# Minibinder variants against a helical site on glutamyl-tRNA amidotransferase

A surface that mixes charged and nonpolar side chains asks two things of a binder: to cover the nonpolar groups, and to leave each nearby charge either a partner or access to water. The largely helical site on this bacterial glutamyl-tRNA amidotransferase posed that problem, with leucine, alanine and methionine lying among arginine, lysine and glutamate. All structures and effects on binding described here were computed, and none was measured.

Target sequence: MSITVRLREDLKAAMKSKDKVRKSVIRLALAGLKNAELEKGSSLSDTEEIEVMARQAKMRRDSIEEYEKVGRFDAADAERAEMDIIMGYLPRQVSEDEIRRIISEAIAETGAAEPRDIGKVMGIVMPKLKGRADGKLVNSIAREMLETTGDAL

Starting binder sequence: MIARIQRRIIRLFRRLRARHPARVAERAFERYEARPTLETAREFFRKANKGYQDFARNNPRARRNRRDELSELLDALEALEEAIKRA

Predicted complex (target, then binder):
Amino acid sequence: MSITVRLREDLKAAMKSKDKVRKSVIRLALAGLKNAELEKGSSLSDTEEIEVMARQAKMRRDSIEEYEKVGRFDAADAERAEMDIIMGYLPRQVSEDEIRRIISEAIAETGAAEPRDIGKVMGIVMPKLKGRADGKLVNSIAREMLETTGDAL
Amino acid sequence: MIARIQRRIIRLFRRLRARHPARVAERAFERYEARPTLETAREFFRKANKGYQDFARNNPRARRNRRDELSELLDALEALEEAIKRA
């Protein structure tokens, strides 16, 4: 069952239970999915639906970071509740340990040795992690590992 | 039936405009109003969604105030698509 179909079914349930936050999140996600469909000119693949939902989650993650930076922890918690709803439509998220393993394999595969090689590493890693990990987190871990690799060499 | 859906889209825009949406959505609506086709309705929806996303990025608390209109606009666009498909 596609993400769009699940969202439409869950919207009906959220309307009946009067869950305002869930209703609001689902409606915005459906609008985002429709917009992506219109830009493409045809139906979205499952992978493309996942990408749209991941961008919806990223928007909340960025807001959480901004609110925490200025000490607005109540606002950050509200954004986290919205993000958690969106995350329920995404595939299983990979752990930091698994992210490190995937990055380590990419470093070995590309022969990357220095932080300036980050583009080579990310080019292999990100397609494998699309929708399953925060791209900002993956990038920071990859930079950390390349700095360590460079020191060892 | 199609005309009724088209008038609904006009009413929805006027409610959205009262909350001062982006100029890009306003221009796309003017094109829809002048030539109410599925193509111009789809363009209007895309611009309204973009205007909403730009506003929401800068105003997280105000985000909820426009979600109902965008959702209703999506419903109206899909009703129009279905009506034209059957015609």

The 87-residue minibinder met the target through its helices 3 and 4. Each variant was made from, and compared with, the working design, meaning the best-ranked design up to that point.

## R42V/P60F

The binder's R42, in helix 3, lay against target L38, and its P60, in helix 4, against target Y67. R42V/P60F was a predicted loss for binding and was set aside. The variant could not be placed reliably on the target, so its contacts were unknown, and the effects of the two mutations could not be separated.

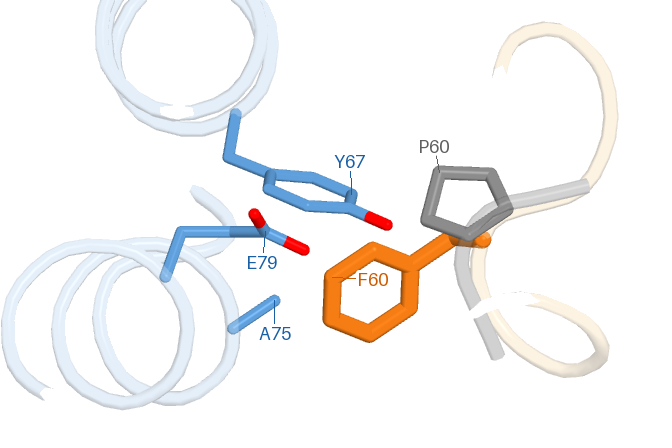
P60F is shown near target Y67, A75 and E79, with the variant overlaid on the earlier pose, the old side chain gray, the new one orange and target residues blue. Only one of the repeated predictions is pictured each time, with dashes for its possible hydrogen bonds; a bond that most other predictions lack is treated as absent in the text.

## R42F

Here R42F was examined alone, putting an aromatic ring in place of the arginine beside target L38. Predicted binding was greatly diminished, and the starting design stayed. Again no dependable pose emerged. Arginine's charge or flexibility may have suited this position, but there were no contacts to confirm it.

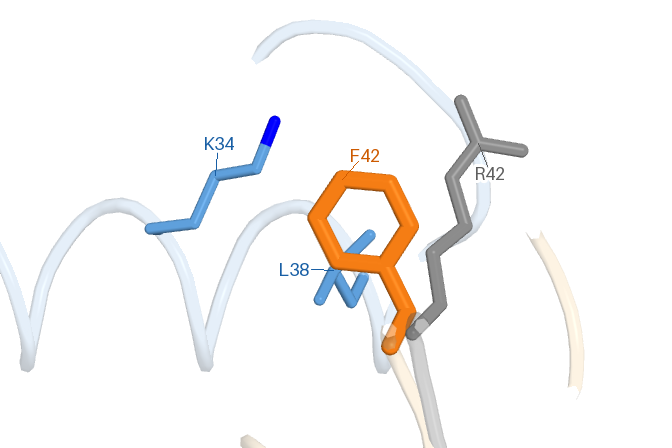
R42F is shown near target K34 and L38, with the variant overlaid on the earlier pose.

## N49I

The binder's N49, in helix 3, rested against target N35. The N49I variant lost predicted affinity and was dropped. Its placement was too uncertain to read contacts from, though a branched, nonpolar side chain may have been a poor substitute for an amide able to form hydrogen bonds.

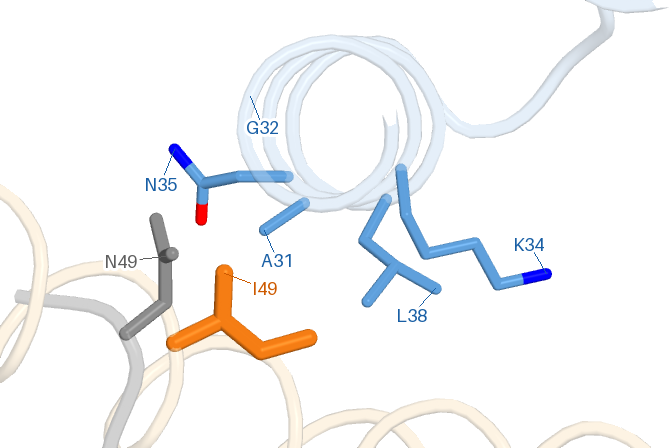
N49I is shown with target A31, G32, K34, N35 and L38.

## L70Y

In helix 4, binder L70 touched target A31. L70Y was roughly binding-neutral in the prediction and was not adopted. The tyrosine had no lasting contact with the target. Binder N49 gained a hydrogen bond to the backbone of target A31, while binder F45 left target A31 and N35. The leucine's contact was apparently dispensable, or its loss was offset.

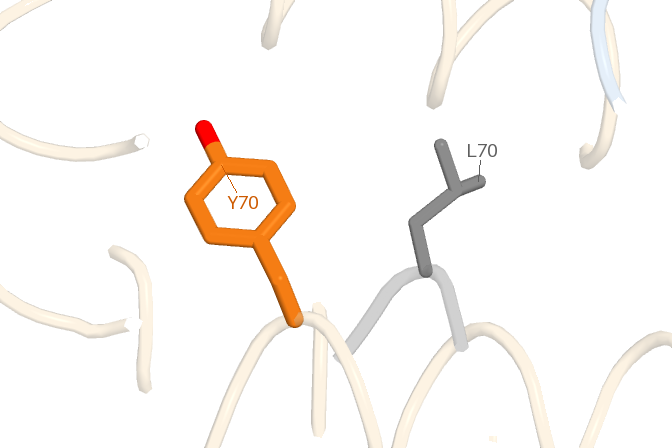
L70Y is shown with the old binder overlaid on the new pose and no target residue close enough to draw.

## S71D

Here S71D was examined, replacing a helix 4 serine that lay against target R27 and hydrogen-bonded to it. Modelled binding was enhanced, and the variant became the working design.

The aspartate only grazed R27, but contacts changed elsewhere. Binder Q53, A56 and L74 now met target G32, L28 and R27, respectively. Binder R42 left target L38, and binder F45 left target A31 and N35. A negative charge near the arginine plausibly helped, although the redistributed packing may have mattered as much.

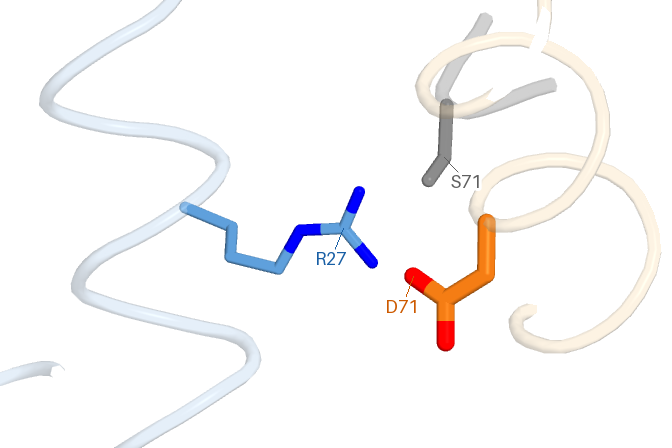
S71D is shown beside target R27, with the old binder overlaid on the new pose.

## P60W

In the working design, binder P60 sat against target S63. The P60W variant lost computed affinity and was not kept. The tryptophan merely brushed target E79, and binder Q53 lost its hydrogen bond to target Q56. As the earlier variant containing P60F also suggested, a large ring may be a poor replacement for compact, rigid proline at this end of helix 4.

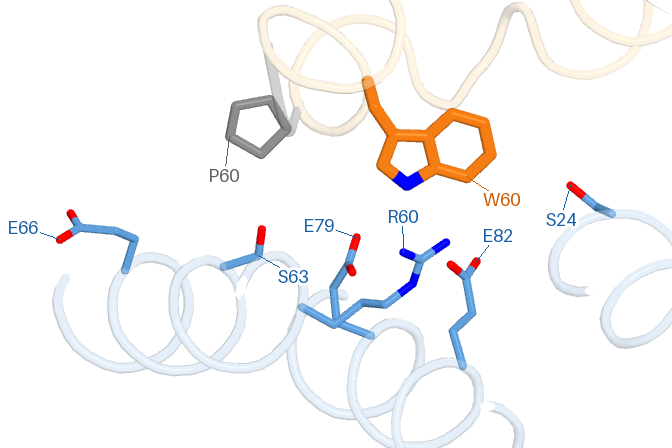
P60W is shown with target S24, R60, S63, E66, E79 and E82.

## D71M

D71M replaced the binder aspartate that lightly touched target R27. It was a large predicted loss for binding, so D71 stayed.

The methionine lay against target R27 and L28, and its backbone hydrogen-bonded to R27. Binder R42 and F45 recovered their starting contacts, but binder Q53 lost target G32 and Q56, and binder A56 lost target L28. Serine and methionine each touched R27 more closely than aspartate did and fared worse, which suggested that charge mattered more here than packing.

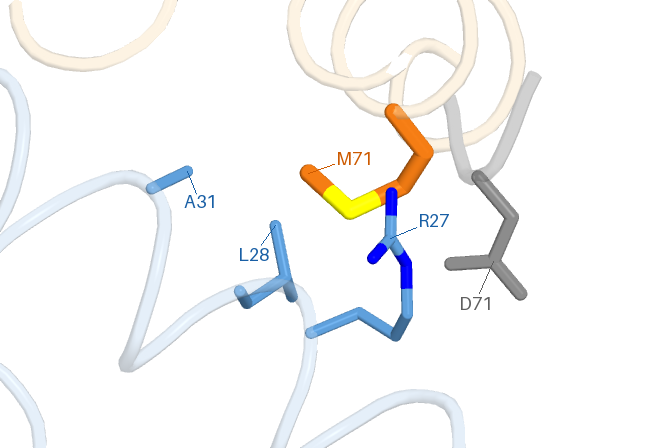
D71M is shown with target R27, L28 and A31, with the old binder overlaid on the new pose.

## Q53E/A56Q

Here Q53E/A56Q was examined in helix 3, where binder Q53 covered target G32 and hydrogen-bonded to target Q56, and binder A56 met target L28. Predicted binding was sharply diminished, and neither mutation was kept.

The binder shifted, leaving E53 in only faint contact with target G32, Q56 and M59, and its own Q56 grazing target M59. Binder L74 and E78 lost their hold on target R27. A charge at 53 or extra bulk at 56 could have disturbed this close, partly nonpolar fit, but the pair did not show which.

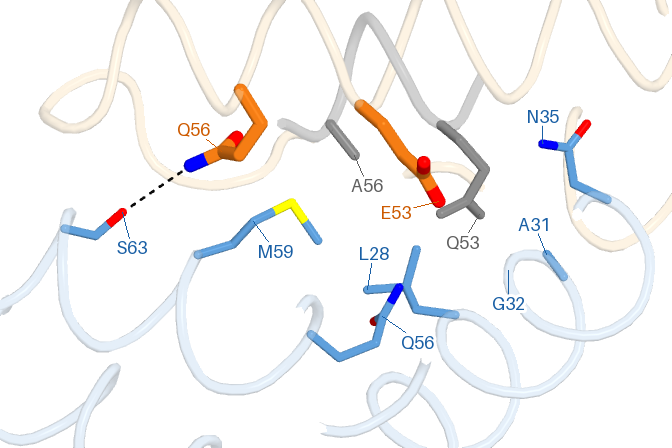
Q53E/A56Q is shown with target L28, A31, G32, N35, Q56, M59 and S63.

## Q53W

Q53W changed only the binder glutamine that contacted target G32 and Q56. The variant was predicted to lose much affinity and was discarded. The tryptophan reached target L28, Q56 and M59, but binder A56 came off L28, and binder L74 and E78 again parted from target R27. The ring probably made room for itself at the expense of its neighbours' contacts.

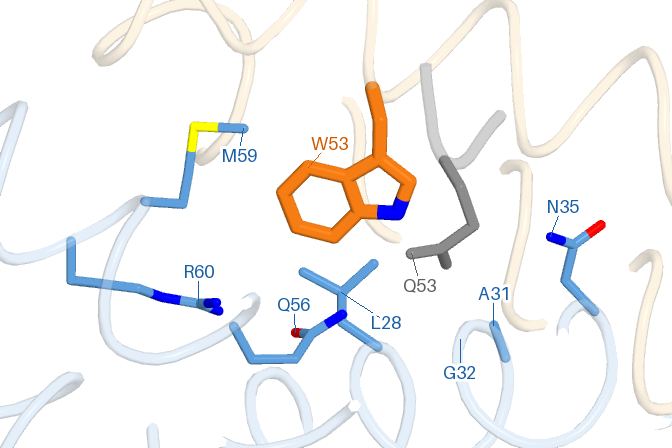
Q53W is shown with target L28, A31, G32, N35, Q56, M59 and R60.

## R17G

The binder's R17 lay in a loop and had no persistent contact with the target. R17G was a computed gain for binding and joined S71D in the working design. The glycine also stayed clear of the target, and binder R67 lost a hydrogen bond to target S24. These contacts did not explain the gain.

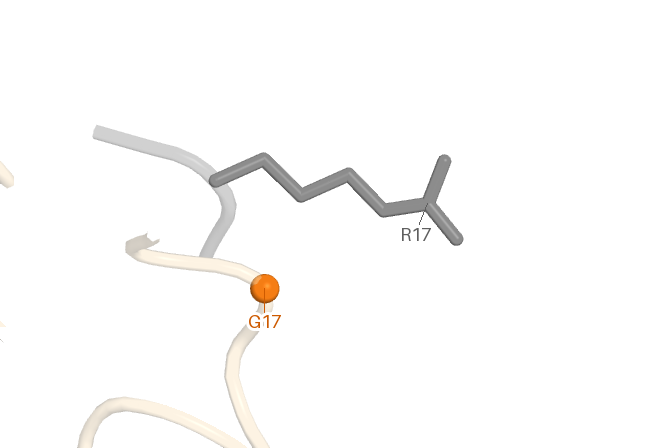
R17G is shown with no target residue near enough to draw.

## R63N

Here R63N was examined in helix 4. The binder arginine formed salt bridges with target E79 and E82 and touched target M59, while lying near the like charge of target R60. Modelled binding was greatly diminished, and R63 was retained.

The asparagine only skimmed target S24, L28 and E82. Binder R67 regained its bond to S24, but binder Q53 lost contacts with target L28, A31 and Q56. Pairing with the glutamates, which a short neutral amide could not replace, seemed to outweigh any repulsion from R60.

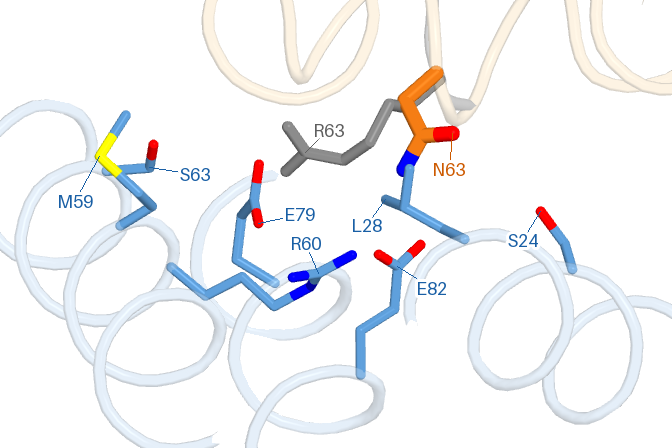
R63N is shown with target S24, L28, M59, R60, S63, E79 and E82.

## N49W

At this stage binder N49 hydrogen-bonded to the backbone of target A31. The N49W variant lost predicted affinity and was not carried forward.

The tryptophan kept that bond and spread over target A31, K34, N35 and L38. However, binder R46 left L38, and binder Q53 exchanged its hydrogen bonds to target Q56 and the L28 backbone for bonding to the target G32 backbone. Taken with N49I, this pointed to a preference for a small polar residue.

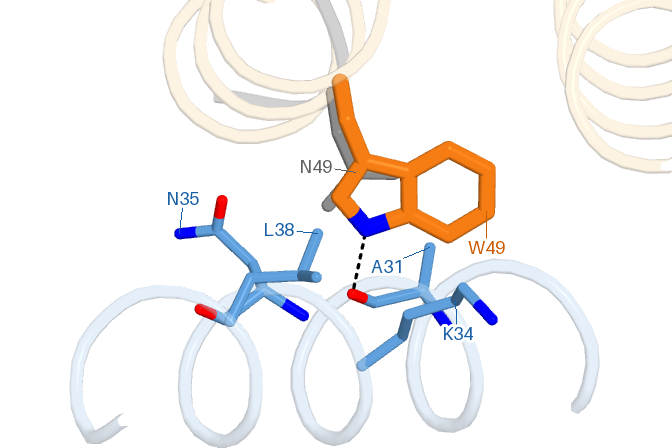
N49W is shown with target A31, K34, N35 and L38.

## E81Q

Near the far end of helix 4, binder E81 lay along target K34 and formed a salt bridge with it. E81Q was a loss for predicted binding, so the glutamate stayed. The glutamine scarcely reached K34, and no other contacts changed. Because the two side chains are similar in size, the missing charge was the likeliest cause.

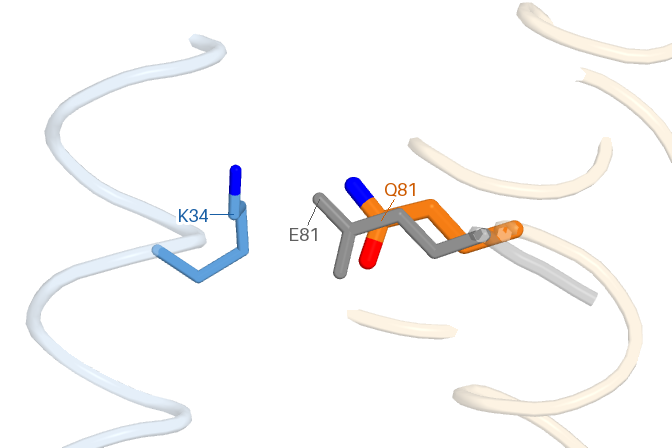
E81Q is shown beside target K34.

## Q53V

Here Q53V was examined. The binder glutamine rested on target A31 and G32 and hydrogen-bonded to target Q56 and the backbone of target L28. Computed binding was enhanced, and Q53V entered the working design.

The valine kept the packing against A31 and G32 without the hydrogen bonds. Binder K50 reached target N35, while binder R63 left target M59 and binder R67 lost its salt bridge to target E82. Alanine and glycine leave a shallow nonpolar patch on a helix, and compact valine probably fitted it better than glutamine, charged glutamate or bulky tryptophan.

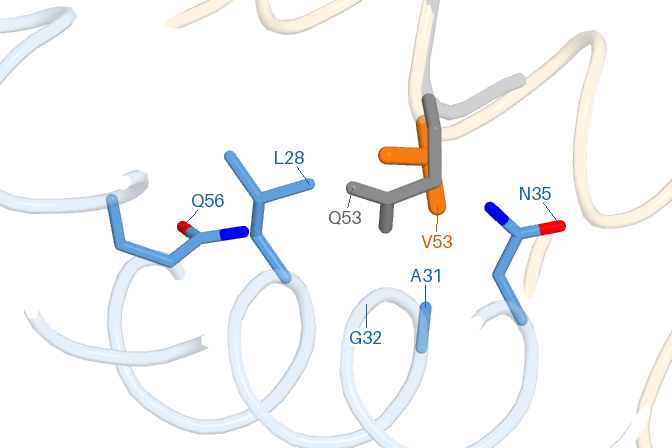
Q53V is shown with target L28, A31, G32, N35 and Q56.

## E30R/R57L

The binder's E30, in helix 2, had no stable target contact, whereas its R57, in helix 3, leaned on target M59. The E30R/R57L variant gained predicted affinity and became the working design.

Binder R30 remained out of steady contact, and L57 settled against target L28, Q56 and M59. Binder P60 picked up target E79, and binder D71 lost a salt bridge to target K23. Leucine's fit to this largely nonpolar patch was a plausible reason, but neither mutation was tested alone, so a contribution from E30R remained possible.

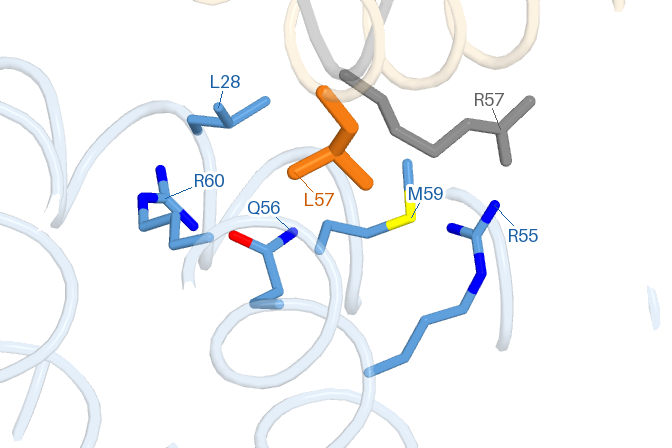
R57L is shown with target L28, R55, Q56, M59 and R60.

## R63Y

Binder R63 still paired with target E79 and E82, close to target R60. R63Y was a modelled loss for binding and was rejected.

The tyrosine lay against target S24 and L28 and hydrogen-bonded to the backbone of target S24 and V25. Binder R64 and R67 took over the salt bridges to E79 and E82, but binder P60 and R64 lost target Y67, and P60 also left E79. This partial compensation might explain why the cost was milder than that of R63N.

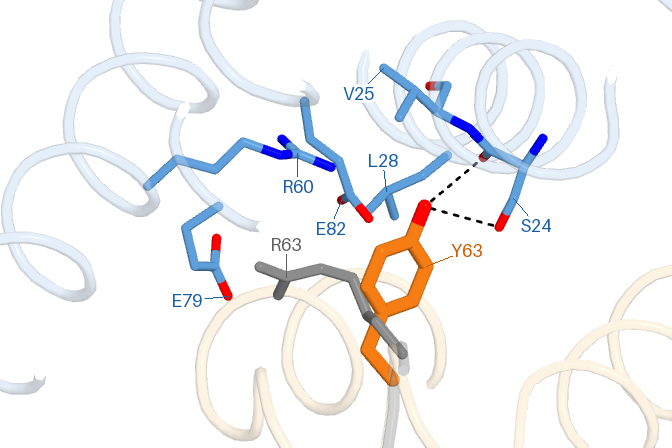
R63Y is shown with target S24, V25, L28, R60, E79 and E82.

## A56S

A56S added a hydroxyl to the helix 3 alanine that touched target L28. The variant roughly kept its predicted affinity, and the working design was left unchanged. Serine made the same contact with L28, suggesting that slight polarity was tolerated in a side chain this small.

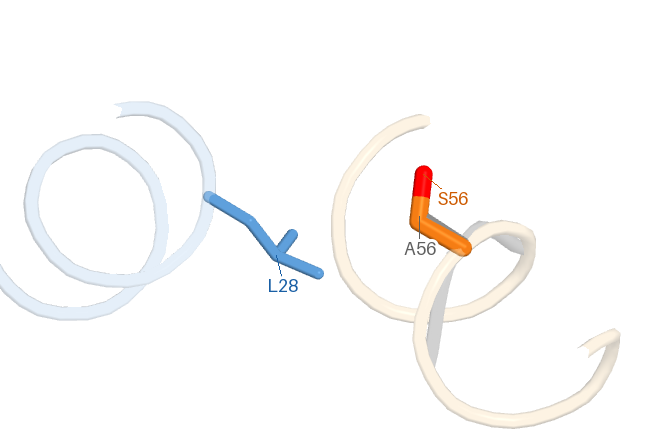
A56S is shown beside target L28.

## R17G/E30R/Q53V/R57L/S71D

The best design overall carried R17G/E30R/Q53V/R57L/S71D. It ranked far above the start in predicted binding, and its interface was modelled with confidence.

Final binder sequence: MIARIQRRIIRLFRRLGARHPARVAERAFRRYEARPTLETAREFFRKANKGYVDFALNNPRARRNRRDELDELLDALEALEEAIKRA

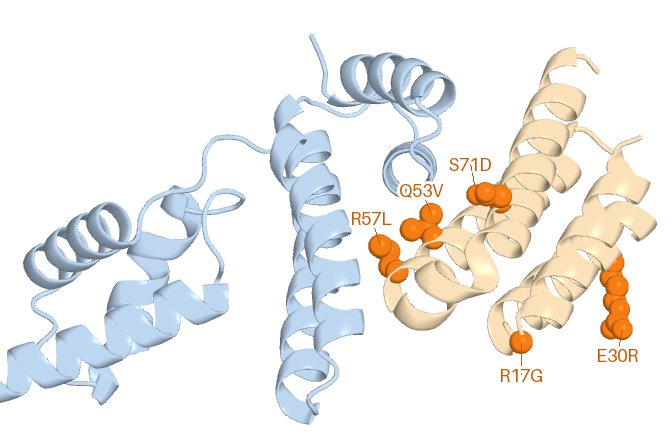
The whole final complex is shown with the target pale blue, the binder pale orange and the side chains that differ from the start as orange spheres.

## What the predictions favored at this site

On binder helix 3, the predictions favored modestly sized side chains over the target's L28, A31, G32 and M59: valine at 53, alanine or serine at 56, and leucine at 57, the last tested only alongside E30R. A small polar residue was preferred at 49, where asparagine bonded to the target backbone. Binder F45, R46, K50 and Y52 completed this face but were never varied.

On helix 4, they favored complementary charge. In the final model, binder D71 joined D75 and E78 around target R27, binder E81 paired with target K34, and binder R63 bridged target E79 and E82. The variants supported acids at 71 and 81, arginine at 63 and proline at 60.

The changes to avoid were neutralizing those charges and placing large aromatic rings at binder positions 42, 49, 53 or 60. Broader contact from a single side chain often came with lost contacts elsewhere and weaker predicted binding.